# An antibody Fv against the toxin HigB-2

The binder covers a largely helical surface of the bacterial toxin HigB-2. A helix near the N-terminus offers lysine and tyrosine side chains, the C-terminal helix mixes hydrophobic and polar ones, and a loop leading toward that helix exposes a glutamate.

The target sequence is: MKSIFVESTIFEKYRESYLTDDEFSLFQAELMSDPKKGEVIQGTGGLRKIRVAGKDKGKRGGSRVIYYFLDDLQRFYLLTIYSKNEMSDLTADQKKQLKAFMEAWRNEQS

The starting Fv is: VH: QVQLQQSGTELVMPGASVKMSCKASGYTFTSYDMHWVKQRPGQGLEWIGSINPYTGSTSHNEKFKGKATLTVDESSSTAYMQLSSLTSEDSAVYFCSRSDKLLGLMDYWGQGTSVTVSS VL: DIVLTQSPAILSVSPGERVSFSCRASQNVLNLLHWYQQRTNESPRLIIKYTTDSVSGIPSRFSGSGSGTDFTLSINSVESEDIADYYCQQTLNLPFTFGGGTKLELK

Residues are numbered sequentially along each chain, not by an antibody scheme. All structures and outcomes here come from computation, and none from experiment. Each step modifies the current lead, initially the starting Fv.

## 1. Heavy-chain position 33

What follows from glycine in place of heavy-chain Asp33?

Predicted binding is greatly reduced, and the starting Fv remains the lead. The aspartate forms a salt bridge with target Lys13 and a hydrogen bond with Tyr14. The variant cannot be placed reliably on the target, so the cause is an inference: glycine removes both interactions without compensation and may loosen the loop.

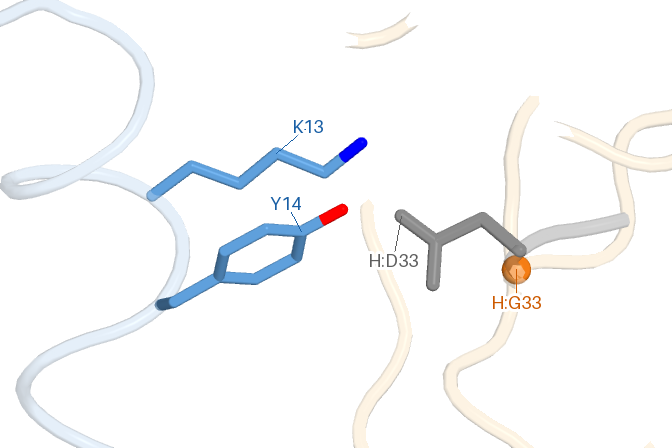
Glycine in place of heavy-chain Asp33 near target Lys13 and Tyr14, with old side chains gray, new ones orange and target residues blue. In every panel, a dashed line is a polar contact in that particular model; the description keeps to bonds found in a majority of the models.

## 2. Heavy-chain position 30

How does isoleucine in place of heavy-chain Thr30 fare?

It ranks higher and becomes the current lead. Threonine only grazes target Glu86, whereas the larger isoleucine rests against Asn85, probably covering that loop better. Heavy-chain Tyr54 also gains contacts with target Tyr18 and Ser83, although heavy-chain Asn52 loses its hydrogen bond to Glu86.

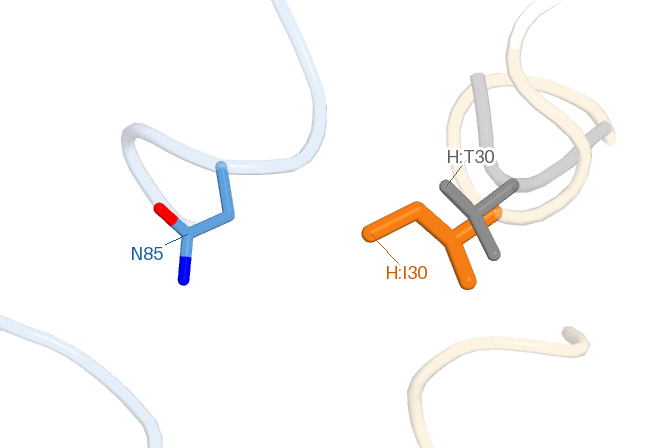
Isoleucine in place of heavy-chain Thr30, beside target Asn85.

## 3. Heavy-chain 31, light-chain 31 and 50

What happens with aspartate in place of heavy-chain Ser31, leucine in place of light-chain Asn31 and isoleucine in place of light-chain Tyr50?

The combination is predicted to impair binding and is dropped. Serine's hydrogen bond to the backbone of target Glu86 gives way to simple contact between two acidic residues, and heavy-chain Ile30 leaves target Asn85. These changes may outweigh the leucine's new packing against target Ala100 and Ala104, while Ile50 still meets target Gln97. No single replacement can be blamed.

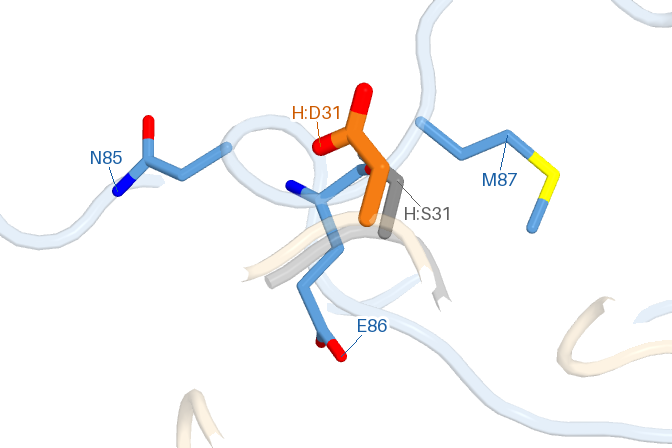
Aspartate in place of heavy-chain Ser31, with target Asn85, Glu86 and Met87.

## 4. Heavy-chain 101 and 102, light-chain 53

What of aspartate in place of heavy-chain Lys101, asparagine in place of heavy-chain Leu102 and leucine in place of light-chain Asp53?

This variant ranks far lower, so the lead stands. In the lead, Lys101 pairs with target Glu86, Leu102 lies against target Met87, Leu90 and Gln94, and Asp53 bonds to target Lys96 and Gln97. No dependable arrangement emerges for the variant. Charge reversal, a polar group on a greasy patch and lost polar bonds could all contribute.

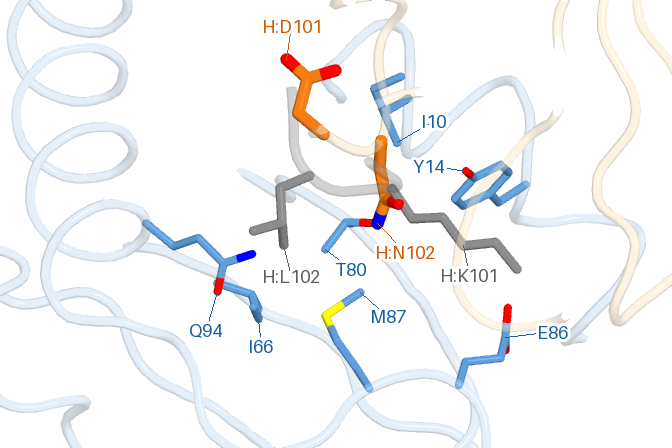
Aspartate and asparagine in place of heavy-chain Lys101 and Leu102, overlaid on the earlier pose near target Tyr14, Glu86, Met87 and Gln94.

## 5. Light-chain position 50

What does tryptophan in place of light-chain Tyr50 do?

Predicted binding is reduced, and tyrosine stays. Both rings lie against target Gln97, and tryptophan even adds a hydrogen bond to it, while light-chain Leu94 loses touch with target Thr9. These contacts do not clearly explain the decline.

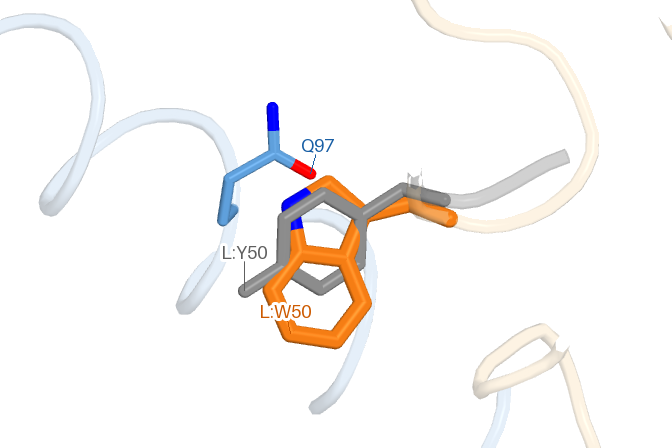
Tryptophan in place of light-chain Tyr50, beside target Gln97.

## 6. Heavy-chain position 103

How does the design respond to alanine in place of heavy-chain Leu103?

It is expected to be a much weaker binder and is set aside. Leucine spans target Gln97, Leu98 and Phe101, but alanine reaches only Gln97. The Fv shifts, picking up other contacts while heavy-chain Asp33 loses target Lys13 and Tyr14. The leucine's hydrophobic bulk therefore seems to seat the whole binder.

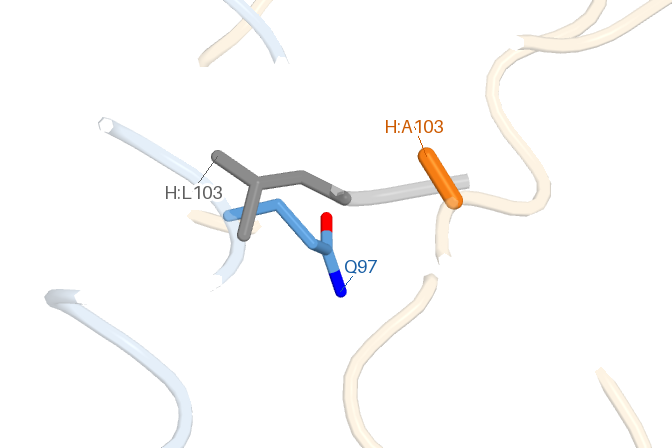
Alanine in place of heavy-chain Leu103 near target Gln97, with the old binder superposed on the new pose.

## 7. Heavy-chain 99, light-chain 53 and 93

What results from glycine in place of heavy-chain Ser99, serine in place of light-chain Asp53 and aspartate in place of light-chain Asn93?

Predicted binding is essentially unchanged, and the lead is retained. Position 99 makes no lasting target contact either way, and position 93 loses its hydrogen bond to target Thr9. Ser53 keeps the hydrogen bond to target Gln97. It gives up a salt bridge to target Lys96 but also removes a like charge near target Asp93, effects that may cancel.

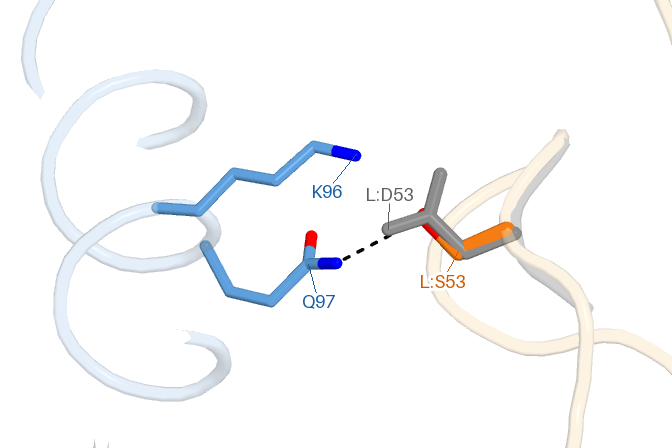
Serine in place of light-chain Asp53, with target Lys96 and Gln97.

## 8. Heavy-chain 31, light-chain 31 and 32

How do histidine in place of heavy-chain Ser31, leucine in place of light-chain Asn31 and methionine in place of light-chain Leu32 perform?

Together they rank lower and are not kept. Histidine bonds to the backbone of target Asn85 instead of Glu86, leucine meets target Ala100 and Ala104, and methionine preserves contact with target Phe101. As in step 3, heavy-chain Ile30 loses Asn85. A larger neighbour may displace it, but both steps also share the light-chain leucine, so the cause stays open.

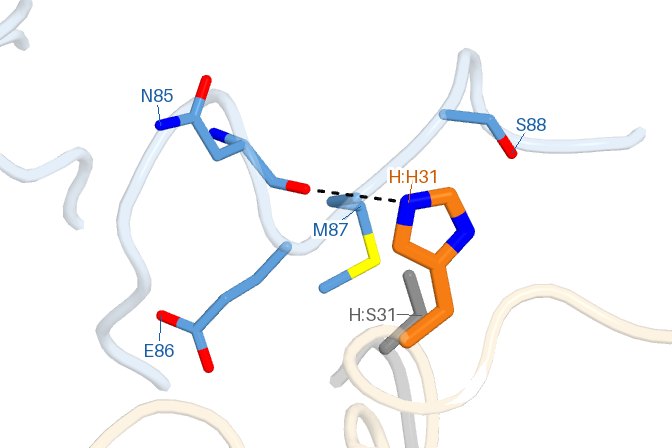
Histidine in place of heavy-chain Ser31, along target Asn85 to Ser88.

## 9. Heavy-chain position 57

What is the effect of glutamine in place of heavy-chain Ser57?

The variant ranks about level with the lead, which keeps serine. Glutamine retains the hydrogen bond to target Ser17, packs against that residue and reaches the backbone of Lys13. The cost of ordering a flexible side chain may offset these additions.

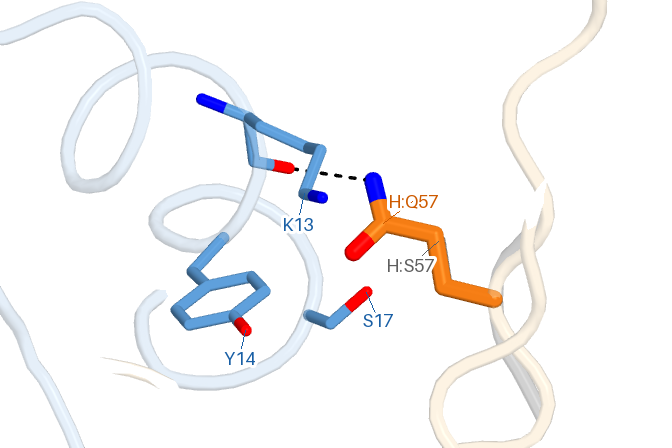
Glutamine in place of heavy-chain Ser57, with target Lys13, Tyr14 and Ser17.

## 10. Heavy-chain position 101

Where does tyrosine in place of heavy-chain Lys101 rank?

It ranks far lower, and lysine stays. The backbone hydrogen bond to target Thr80 survives, but the salt bridge to Glu86 becomes mere packing. Heavy-chain Asp33 and Ser50 also lose their bonds to target Lys13. The missing charge probably matters, and the bulky ring may unsettle its neighbours.

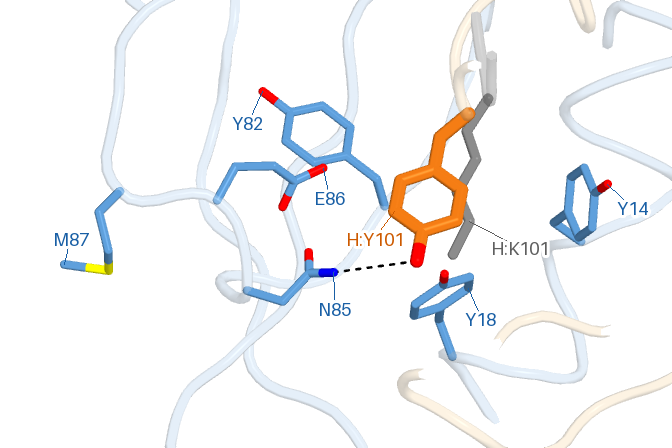
Tyrosine in place of heavy-chain Lys101, among target Tyr14, Tyr18, Tyr82 and Glu86.

## 11. Heavy-chain 52 and 106, light-chain 94

What comes of leucine in place of heavy-chain Asn52, isoleucine in place of heavy-chain Met106 and aspartate in place of light-chain Leu94?

Predicted binding is improved, and all three enter the current lead. Leu52 trades a hydrogen bond to target Tyr18 for packing against both Tyr14 and Tyr18, whose rings suit a nonpolar partner. Asp94 gives up leucine's contact with target Thr9 but forms a salt bridge to Lys13, which loses its bonds to heavy-chain Asp33 and Ser50. Position 106 has no stable target contact before or after. The credit cannot be divided among the three.

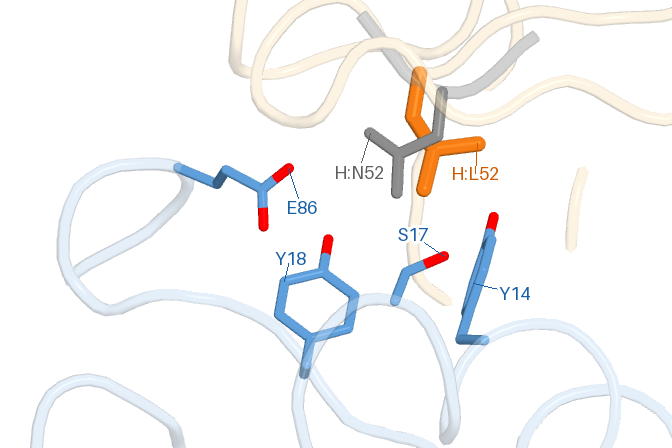
Leucine in place of heavy-chain Asn52, with target Tyr14, Ser17, Tyr18 and Glu86.

## 12. Heavy-chain position 101

What happens with proline in place of heavy-chain Lys101?

The replacement is predicted to impair binding and is discarded. Proline touches target Met87, and heavy-chain Leu102 gains a backbone hydrogen bond to target Thr80, but the salt bridge to Glu86 is gone. Tyrosine forfeits the same bridge, which suggests that the positive charge matters.

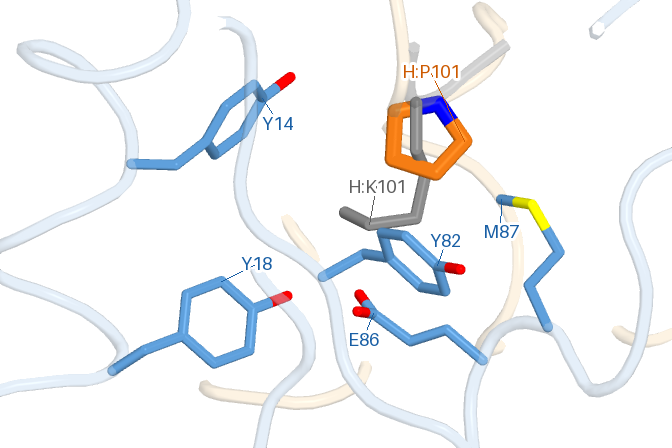
Proline in place of heavy-chain Lys101, among target Tyr14, Tyr82, Glu86 and Met87.

## 13. Light-chain 91, 93 and 96

How does a light chain fare with serine in place of Thr91, aspartate in place of Asn93 and tyrosine in place of Phe96?

Predicted binding is about the same, and the lead holds. Position 91 has no persistent contact, and either ring at 96 only brushes target Lys13. Aspartate touches target Thr9 without asparagine's hydrogen bond. Heavy-chain Tyr54 and Glu74 gain contacts with target Lys59, to no evident net benefit.

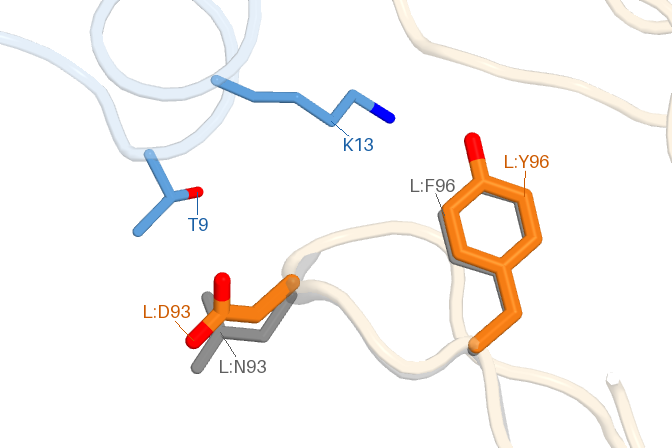
Aspartate and tyrosine in place of light-chain Asn93 and Phe96, with target Thr9 and Lys13.

## 14. Heavy-chain 57, light-chain 91 and 93

What about glycine in place of heavy-chain Ser57, with serine in place of light-chain Thr91 and aspartate in place of light-chain Asn93?

The ranking hardly moves, and none is adopted. Hydrogen bonds from position 57 to target Ser17 and from position 93 to target Thr9 disappear, while position 91 still makes no lasting contact. Both bonds appear dispensable, perhaps because water can substitute for them.

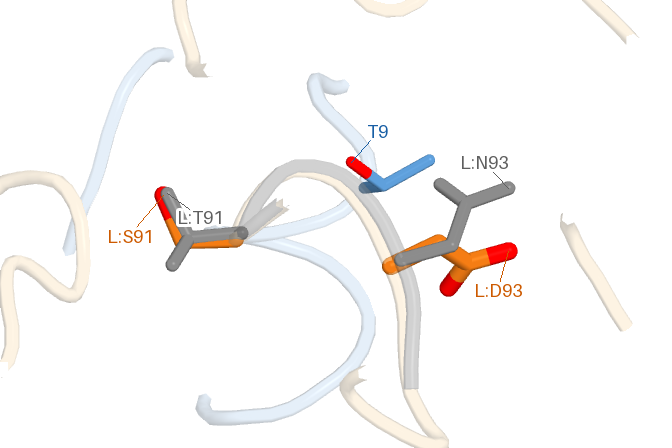
Serine and aspartate in place of light-chain Thr91 and Asn93, near target Thr9.

## 15. Heavy-chain position 53

What does valine in place of heavy-chain Pro53 do?

It leaves predicted binding roughly unchanged, so proline remains. Neither residue steadily engages the target. Contacts shuffle elsewhere, apparently in balance: heavy-chain Leu52 loses target Tyr18, for example, while heavy-chain Thr55 gains target Ser17.

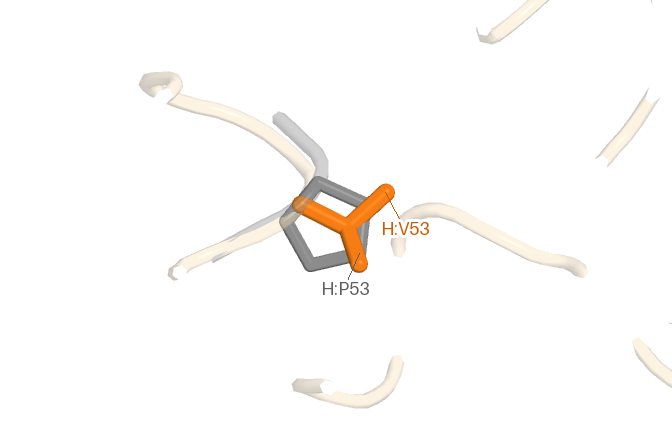
Valine in place of heavy-chain Pro53, with no target residue near enough to draw.

## 16. Light-chain position 53

How does leucine in place of light-chain Asp53 fare alone?

The variant is expected to be a weaker binder and is not carried forward. Leucine only skims target Gln97, losing both the hydrogen bond to it and the salt bridge to Lys96. Serine keeps that hydrogen bond and is tolerated within step 7, so polarity seems more important here than charge.

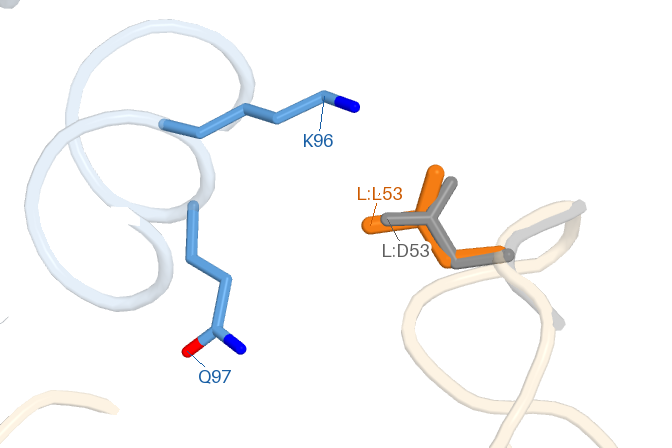
Leucine in place of light-chain Asp53, with target Lys96 and Gln97.

## The resulting design and the target's preferences

The best design is the lead from step 11, which ranks far higher than the start. It carries heavy-chain Ile30, Leu52 and Ile106, and light-chain Asp94.

Its sequence is: VH: QVQLQQSGTELVMPGASVKMSCKASGYTFISYDMHWVKQRPGQGLEWIGSILPYTGSTSHNEKFKGKATLTVDESSSTAYMQLSSLTSEDSAVYFCSRSDKLLGLIDYWGQGTSVTVSS VL: DIVLTQSPAILSVSPGERVSFSCRASQNVLNLLHWYQQRTNESPRLIIKYTTDSVSGIPSRFSGSGSGTDFTLSINSVESEDIADYYCQQTLNDPFTFGGGTKLELK

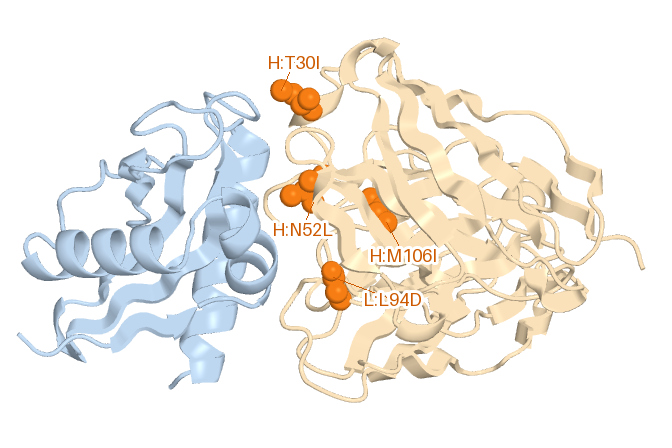
The final complex, with the target pale blue, the binder pale orange and side chains that differ from the start as orange spheres.

The predictions favor a hydrophobic core flanked by matched polar groups. The clearest preferences are in the heavy chain: a bulky nonpolar residue at 103 against target Leu98 and Phe101, a positive charge at 101 for target Glu86, aspartate at 33 by target Tyr14, and isoleucine at 30 against target Asn85. In the light chain, they favor tyrosine at 50 and a hydrogen-bonding residue at 53, both facing target Gln97.

Combined replacements give less certain support to heavy-chain Leu52 on the target's tyrosines, heavy-chain Leu102 on target Met87 and Leu90, a small serine at heavy-chain 31, and an acid at light-chain 94 for target Lys13. Heavy-chain 53 and 57 and light-chain 91, 93 and 96 tolerate the changes tried. The predictions argue against trimming heavy-chain 33 or 103, removing the charge at heavy-chain 101, enlarging the ring at light-chain 50, or making light-chain 53 hydrophobic.